# Nanobody side chains on a bacterial nucleoid-associated protein: position by position

The surface in play is a shallow, mixed patch. One side is an edge strand running into a small loop rich in glycine and alanine, where much of what a binder can reach is backbone. The other is a helical face with greasy residues at one end, acidic ones along it, and lysines toward the far end. The target is the nucleoid-associated protein ACD_44C00315G0010, from a bacterium; proteins of this class bind and help organize DNA. The binder is a nanobody.

Everything said here about structure or binding comes out of a structure prediction model; no assay has measured any of it.

Target sequence: MADMSNLMKQAQAMQGKLQEIQKQIENLNVTGIAGAGSVKIEITGRHKAKKVEIDDSLLTNKPVLEELICAAFDDAVSKIEKASQDHLRLLTSDFSPDKDK

Starting nanobody: QVQLVESGGGLVQAGGSLRLSCAASGIVSNIKDEGWYRQAPGKERELVAGIFIGSGRTYYADSVKGRFTISRDNAKNTVYLQMNSLKPEDTAVYYCAADLGYYEGSSYWGQGTQVTVSS

Folding the sequences together gives this model.
Amino acid sequence: MADMSNLMKQAQAMQGKLQEIQKQIENLNVTGIAGAGSVKIEITGRHKAKKVEIDDSLLTNKPVLEELICAAFDDAVSKIEKASQDHLRLLTSDFSPDKDK
Amino acid sequence: QVQLVESGGGLVQAGGSLRLSCAASGIVSNIKDEGWYRQAPGKERELVAGIFIGSGRTYYADSVKGRFTISRDNAKNTVYLQMNSLKPEDTAVYYCAADLGYYEGSSYWGQGTQVTVSS
């Protein structure tokens, strides 16, 4: 009874922590950049675009602008992926293996 | 922290060549891409050329395509801009800039090097 009850409580705590971390990840806001900030794309952890900033010097150079938009978006996605990994790492540090201490 | 130091600027006659260098120091492993920008008196700063560190892909402003070449020596963490067939309109302060990856949406800039092309 105590062993079963304790396992259920730990599983519920872990599930609650995972939900909290998932919400933190979804609420992340990152800025991807390319061309030394001449293109900036802000996205959320849900991959919603919030803002795009484009330097005026690019408005007359369509091929370069298109390439830098792609690069800035890839940068933003990479930052979300890294931040998500870091949040999950905090979860594993909170639930270290029992009994081997 | 990344620090960028440009060199190689100077005075040259139209039709001549110069090679700019941008040495990066500090925590350089986070640099995602590097580029050259220029600002002439009374004008806004504009992109000249850039290079992505991982893929090695390069890109150029239309005004310099075919005349300028960007390259990188990864062992020295140094980016070069070979400028050929220089024109008086290329006269500007040339800046090196680098974008960092990870969480930071920031760019680092050098202090600039003057290029003057006389007619």
């Amino acid at each position: 009874m105590a062993d079963m009850s304790n396992l259920m409580k730990q599983a519920q705590a872990m599930q609650g922590k995972l939900q909290e971390i998932q919400k933190q990840i979804e609420n992340l806001n990152v800025t991807g950049i390319a061309g030394a900030g001449s293109v900036k794309i802000e996205i959320t952890g849900r991959h919603k675009a919030k803002k795009v900033e484009i330097d005026d010097s690019l408005l007359t150079n369509k091929p370069v602008l298109e390439e830098l938009i792609c690069a800035a978006f890839d940068d933003a996605v990479s930052k979300i992926e890294k931040a998500s990994q870091d949040h999950l790492r905090l979860l594993t540090s909170d639930f270290s293996p029992d009994k081997d201490k | 922290q990344v620090q960028l130091v440009e060199s190689g600027g100077g005075l040259v006659q139209a039709g001549g060549s110069l090679r700019l260098s941008c040495a990066a120091s500090g925590i350089v492993s986070n640099i995602k891409d590097e580029g050259w920008y220029r600002q002439a008196p009374g004008k806004e700063r504009e992109l000249v050329a850039g290079i992505f560190i991982g893929s090695g892909r390069t890109y150029y402003a239309d005004s310099v395509k075919g005349r300028f070449t960007i390259s990188r020596d990864n062992a020295k963490n140094t980016v070069y801009l070979q400028m050929n067939s220089l024109k008086p309109e290329d006269t500007a302060v040339y800046y090196c800039a680098a974008d960092l990856g990870y969480y930071e949406g920031s760019s680092y800039w050098g202090q600039g090097t003057q290029v003057t092309v006389s007619s």

Numbering simply counts along each chain, so it won't match the usual antibody schemes. In the starting model, binder residues D33 (CDR1), Y37 (framework) and D99 (CDR3) hydrogen-bond to the backbone of the target's G35-A36-G37 loop. Binder K32 hydrogen-bonds to the backbone of target I33 and lies against target D75. In CDR2, binder R57 forms a salt bridge with target E67, while F52 and Y59 cover target A71, V64 and L68. Each design below is compared with the incumbent, the best design so far.

## CDR3 across the strand, loop and helix

The first design makes Y102->F in CDR3. It is predicted to be harmless, with no real change, and the incumbent stays. Y102 rests on target K82, and F102 has no steady contact there. The mutation removes only a hydroxyl, so that group probably contributes little.

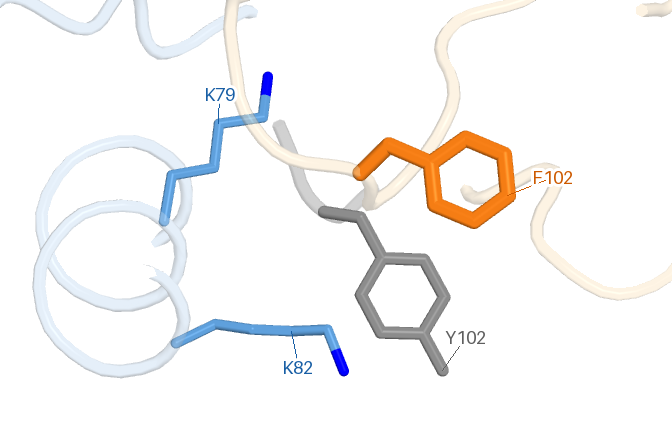
Close-up of Y102->F, with the old side chain in gray, the new one in orange, and target residues K79 and K82 in blue. Here and below, any dashes link polar atoms that lie close in one sampled model; the description keeps to bonds found in a majority of the models.

Next comes S106->G, also in CDR3. Computed binding goes up, and this design becomes the incumbent. The contacts don't say why: position 106 sits at the edge of target I33 before and after, while binder D99 loses its hydrogen bond to the backbone of target G37 and Y102 no longer rests on target K82.

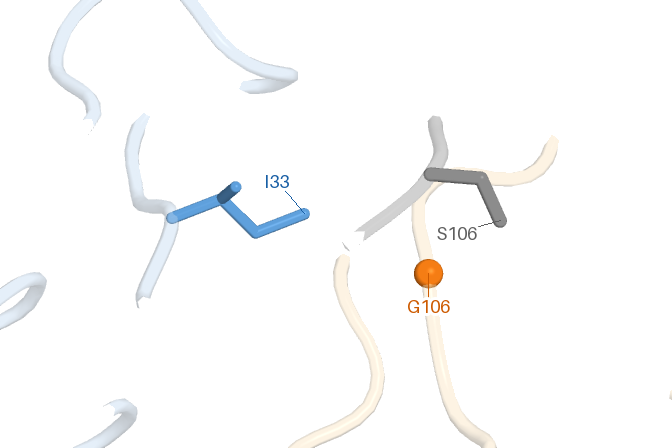
Close-up of S106->G beside target residue I33.

The next design combines R57->Y in CDR2 with Y103->I and G106->I in CDR3. It is predicted to be strongly harmful, and the incumbent stays. R57 had paired its positive charge with target E67, Y103 had lain against target K82, and G106 had just reached target I33. The model can't place the new side chains with confidence. Losing the charge pair may matter, but three mutations arrived together and the blame can't be divided.

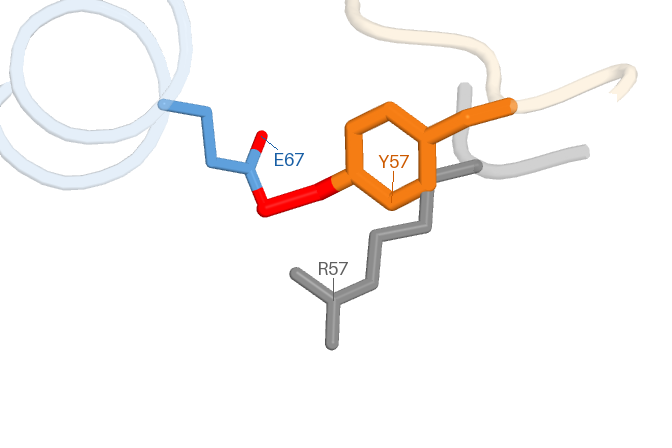
Close-up of R57->Y near target residue E67.

S107->D puts an acidic side chain where CDR3 meets the loop. It is computed to be unfavorable, so it is not carried forward. The small serine sits against target A36; the aspartate has no reliable placement. A likely reason is that a larger, charged group suits a contact with a small nonpolar alanine poorly.

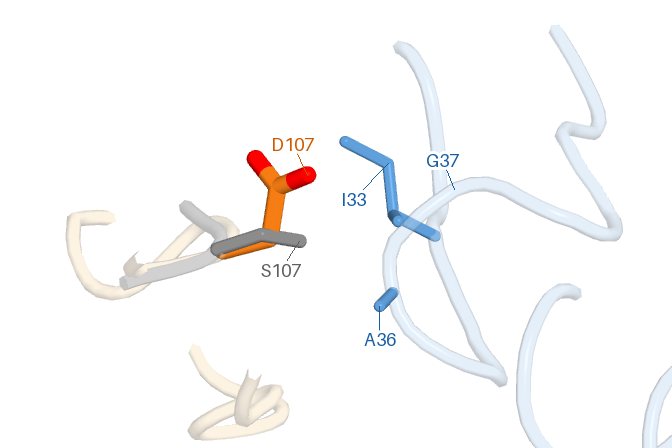
Close-up of S107->D near target residues I33, A36 and G37.

Y102->K returns to the helix side of CDR3. Computed binding goes down, and the incumbent is kept. Y102 was only grazing target D75 and K79, and K102 can't be positioned confidently. A positive charge could be drawn to D75, but it would also sit near the target's lysines, and that repulsion may be the larger effect.

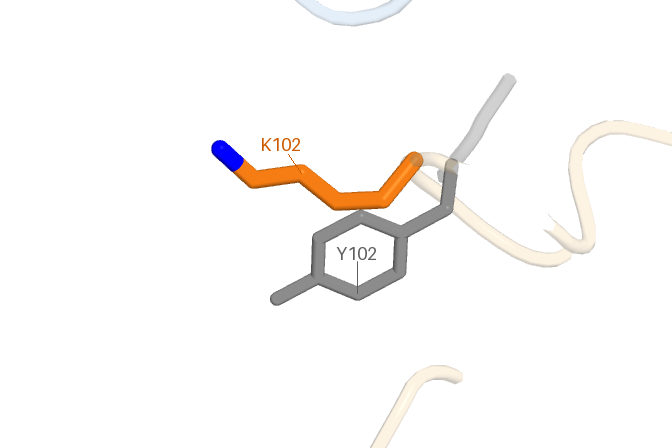
Close-up of Y102->K, laid onto the earlier design's pose, with no target residue close enough to be drawn.

D99->V changes the CDR3 residue that reaches the strand and loop. The mutation is predicted to be harmful, and D99 stays. The aspartate lies against target I33 and A34 and hydrogen-bonds to the backbone of target G35 and A36. Valine's side chain can't form hydrogen bonds, which probably explains the drop, although the model gives no trustworthy pose for it.

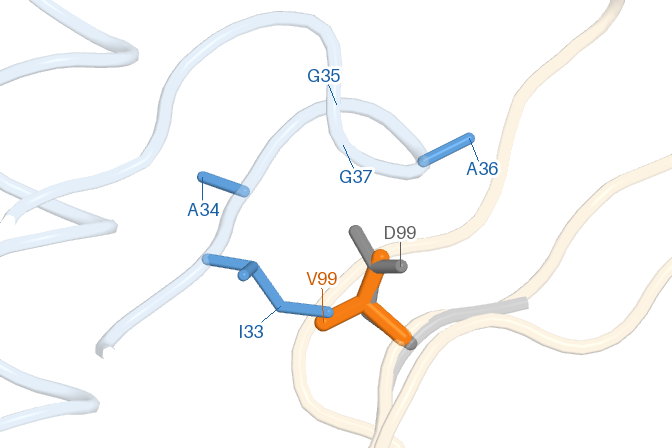
Close-up of D99->V near target residues I33, A34, G35, A36 and G37.

## CDR1 at the strand's end

D33->E lengthens an acidic side chain in CDR1. It is predicted to be helpful and becomes the new incumbent. D33 hydrogen-bonds to the backbone of target G35; E33 keeps that bond and also lies against target A34, a contact that binder D99 gives up. The likely gain is reach: glutamate has the same charge on a longer chain.

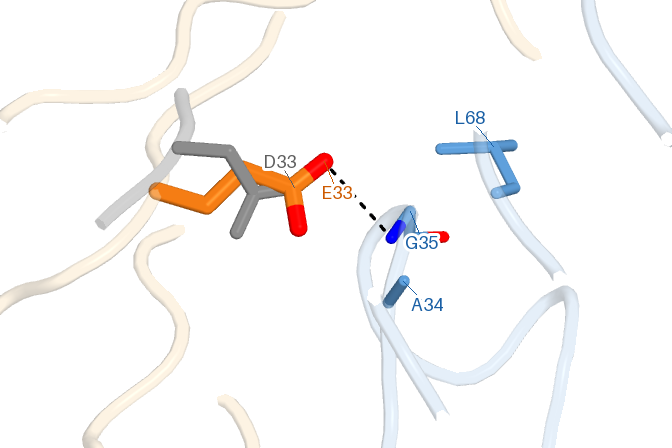
Close-up of D33->E near target residues A34, G35 and L68.

## The CDR3 aspartate and its surroundings

Now three CDR3 mutations come at once: D99->F + G101->Y + Y103->M. Computed binding goes down by a wide margin, and the incumbent stands. D99 had been touching target I33 and bonding to the backbone of target G35 and A36, G101 had skimmed target D75 and K79, and Y103 had rested on target A83. None of the replacements is placed with confidence, and this design alone can't say which one does the damage.

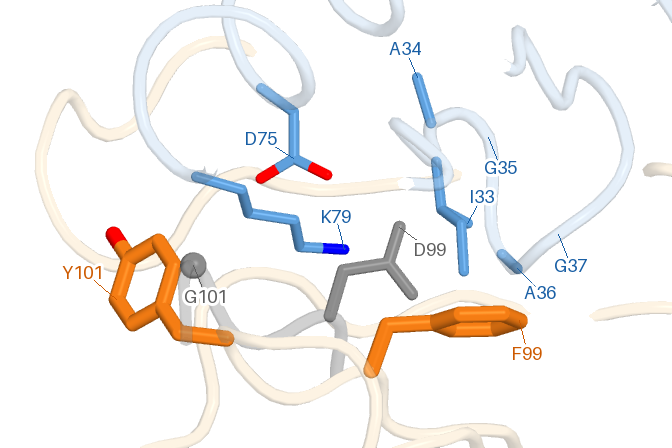
Close-up of D99->F and G101->Y near target residues I33, A34, G35, A36, G37, D75 and K79.

R57->L + A97->T + G106->D spreads its changes over CDR2 and CDR3. The combination is computed to be highly unfavorable and is dropped. R57 loses its salt bridge to target E67, since leucine has no charge to offer. A97 and G106 had only marginal contacts, with target A36 and I33 respectively. The lost charge pair is a reasonable suspect, not a proven one, and the new pose is unreliable.

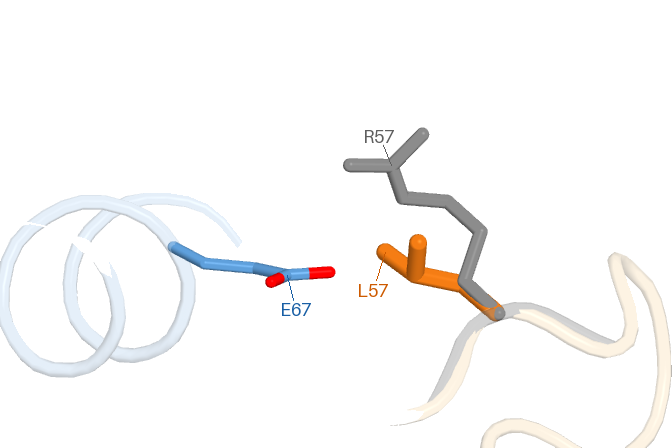
Close-up of R57->L, laid onto the earlier design's pose, near target residue E67.

D99->F is then made by itself. It is predicted to be very harmful, and the incumbent is unchanged. So this mutation is enough on its own for a large predicted loss, whatever its partners did in the earlier triple. Phenylalanine is bulky and can't replace the side-chain hydrogen bonds to the backbone of target G35 and A36.

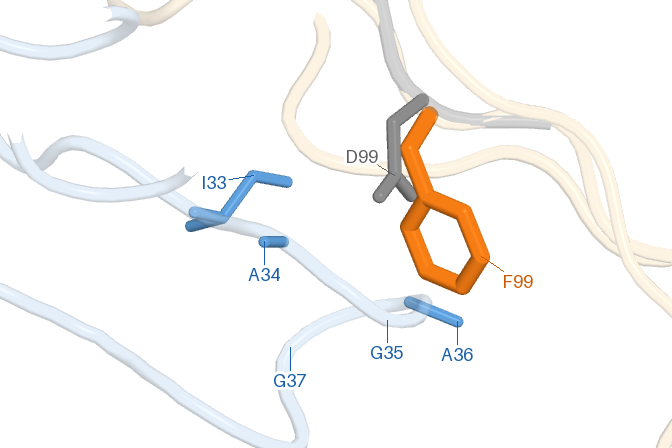
Close-up of D99->F alone, laid onto the earlier design's pose, near target residues I33, A34, G35, A36 and G37.

S107->A trims the serine's hydroxyl. The change is predicted to be harmless, roughly a tie, so the incumbent remains. Both side chains rest on target A36, which suggests that a small side chain is enough here and the hydroxyl is dispensable.

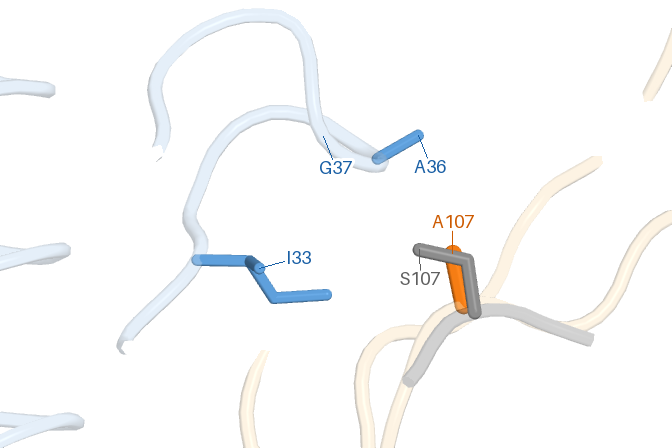
Close-up of S107->A near target residues I33, A36 and G37.

## CDR3 beside the helix lysines

Y102->T swaps a large aromatic for a small polar side chain. It is computed to be favorable, and the incumbent now carries T102. The contacts offer no explanation: both residues only skim target K79.

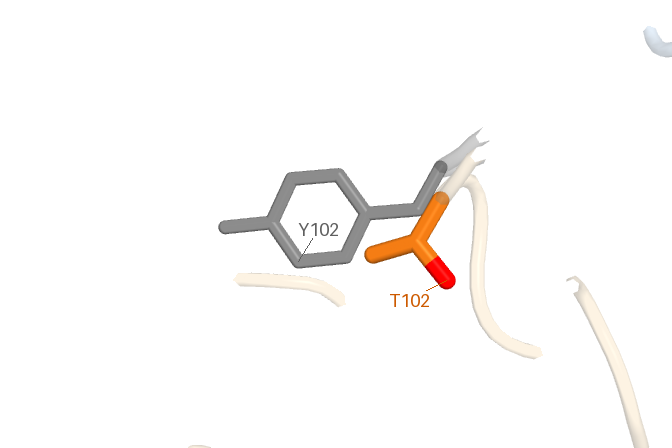
Close-up of Y102->T, with no target residue close enough to be drawn.

T58->N + Y103->F + S107->G touches CDR2 and two CDR3 positions. Computed binding goes down sharply, and the incumbent survives. Y103 had been well engaged, resting on target K82 and A83 and hydrogen-bonding to their backbone and to target D86. Phenylalanine lacks the hydroxyl for such bonds, a plausible part of the loss. But S107 also gives up its side chain next to target A36, T58 changes near target E67, and no confident pose exists to separate them.

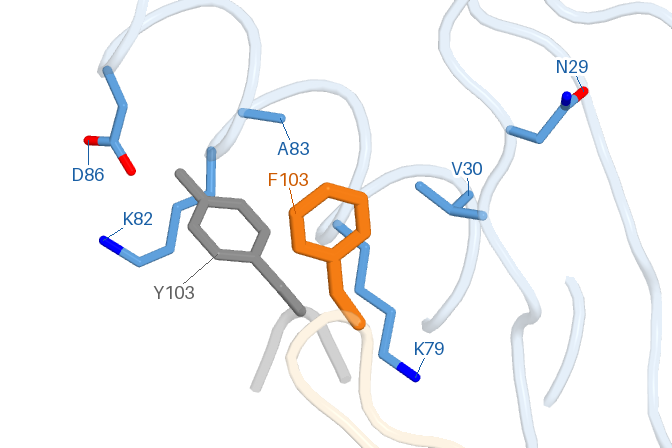
Close-up of Y103->F near target residues N29, V30, K79, K82, A83 and D86.

N30->S + G101->K + T102->Y pairs a CDR1 mutation with two in CDR3, one of which restores the original tyrosine. Together they are predicted to be helpful, and this design becomes the incumbent. Y102 now lies across target S78 and K82, where T102 had only grazed K79. Binder E104 gains contact with target V30, and the backbone of Y103 bonds to target K79. On the debit side, G101's backbone bond to target K82 is gone, as is D99's bond to the backbone of target G35. Neither S30 nor K101 makes a steady contact. The broader tyrosine surface may help, but the credit belongs to the set.

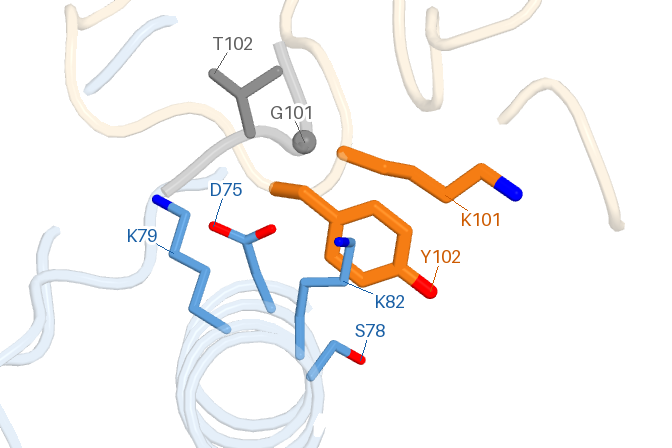
Close-up of T102->Y and G101->K near target residues D75, S78, K79 and K82.

Y102->R tests the same spot with a long, charged side chain. It is predicted to be harmful, and Y102 is kept. On paper the arginine looks busy: it still covers target S78 and K82, adds a hydrogen bond to S78 and forms a salt bridge with target E81. Against that, E104 loses its contact with target V30. Placing positive charge beside the target's lysines may cost more than the new bonds return, which would also fit the result for lysine here.

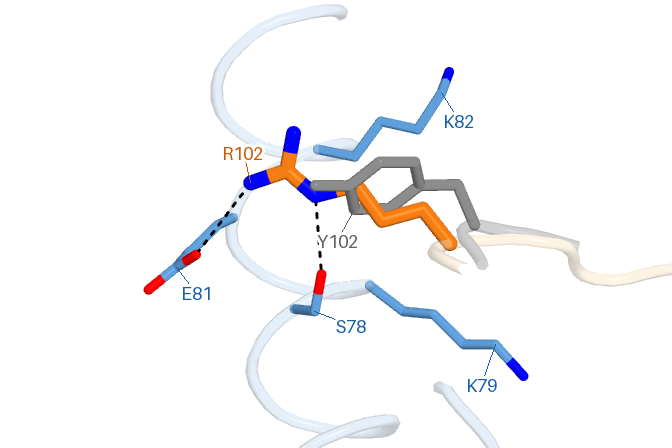
Close-up of Y102->R near target residues S78, K79, E81 and K82.

## CDR2 on the helix, and back to the loop

Y59->F removes a hydroxyl in CDR2. Predicted binding stays about level, so the mutation looks harmless and the incumbent holds. Both aromatics cover target V64 and L68, which suggests the ring does the work. Binder E33 loses its contact with target A34, with no visible penalty.

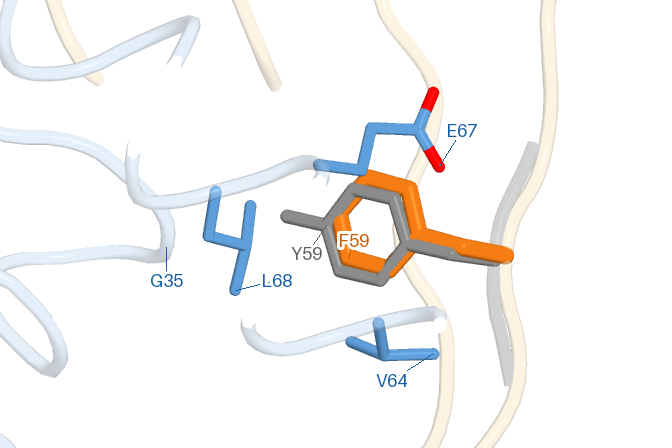
Close-up of Y59->F near target residues G35, V64, E67 and L68.

D99->T offers a smaller, uncharged polar group at the key CDR3 position. It is computed to be severely unfavorable and is rejected. D99 touches target I33 and hydrogen-bonds to the backbone of A36; T99 merely brushes I33, G35 and A36. Binder K32 gains a salt bridge with target D75, yet Y102 loses target S78 and K82, and the Y103 backbone bond to K79 disappears. Threonine can hydrogen-bond in principle, so polarity alone seems insufficient here.

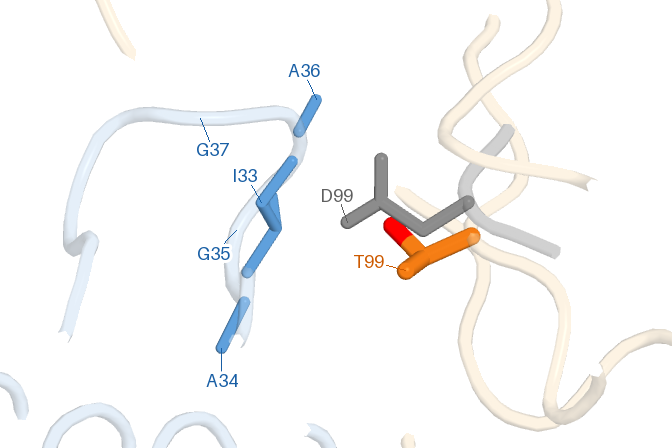
Close-up of D99->T near target residues I33, A34, G35, A36 and G37.

K32->R + F52->L + Y103->F changes one residue in each CDR. Computed binding goes down, and the incumbent stays. R32 keeps the bond to the backbone of target I33 and adds a salt bridge with target D75. L52 still touches target A71 but loses E67, and the backbone bond from position 103 to target K79 persists. Leucine's smaller, non-aromatic surface may contribute to the loss, though the three effects can't be separated.

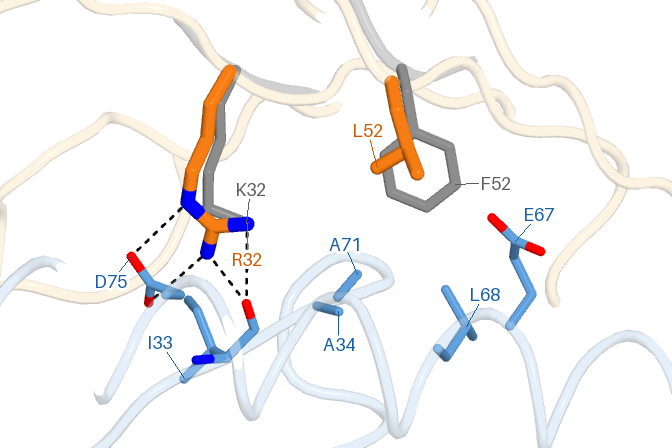
Close-up of K32->R and F52->L near target residues I33, A34, E67, L68, A71 and D75.

T58->K places a positive charge at the edge of CDR2. It is predicted to be harmless, neither better nor worse, and is not adopted. T58 only grazes target E67, and K58 finds no steady contact, so there was little to lose.

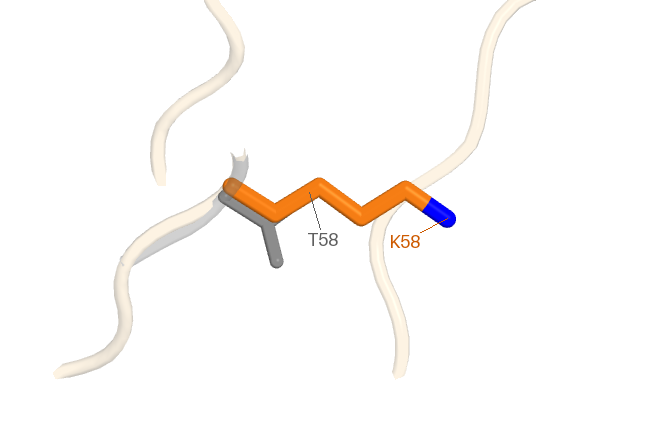
Close-up of T58->K, with no target residue close enough to be drawn.

The overall best is therefore the design that introduced N30->S + G101->K + T102->Y. Relative to the start it carries N30->S, D33->E, G101->K and S106->G, with tyrosine back at 102. It is predicted to bind far better than the starting nanobody, and its modelled interface is confident.

Final nanobody: QVQLVESGGGLVQAGGSLRLSCAASGIVSSIKEEGWYRQAPGKERELVAGIFIGSGRTYYADSVKGRFTISRDNAKNTVYLQMNSLKPEDTAVYYCAADLKYYEGGSYWGQGTQVTVSS

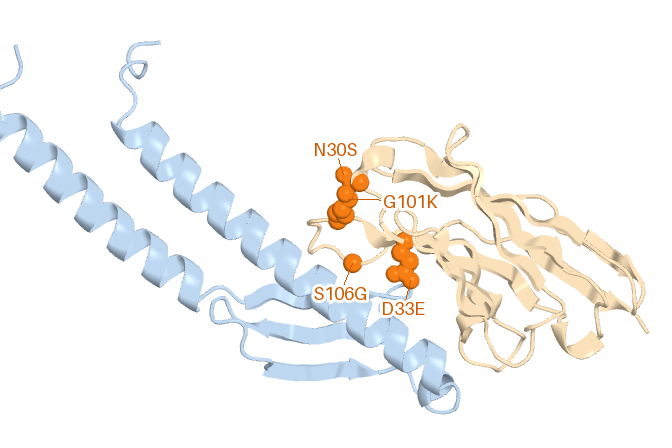
The whole final complex, with the target in pale blue, the binder in pale orange, and the side chains that differ from the start as orange spheres.

## What this target wants from a binder

The predictions favor acidic side chains reaching the backbone of the strand and loop. Binder D99 is the clearest case: valine, phenylalanine and threonine all lose there, the last two heavily. At 33, glutamate is preferred to aspartate. Next to target A36, position 107 tolerates serine or alanine but not aspartate; glycine there was tried only in a losing combination.

On the helix, the predictions favor an aromatic at 59 over target V64 and L68, with or without the hydroxyl. F52 and the R57 charge pair with target E67 look worth keeping, but their replacements were tested only in groups. The same doubt covers Y103, whose changes always came with others.

Near the target's lysines, avoid adding positive charge at 102. Neutral tyrosine, phenylalanine and threonine are all tolerated there in some background, while lysine and arginine both lose. Glycine is favored over serine at 106, for reasons the contacts don't reveal. And a new contact is no guarantee: arginine at 102 gains a salt bridge and is still predicted to bind less well.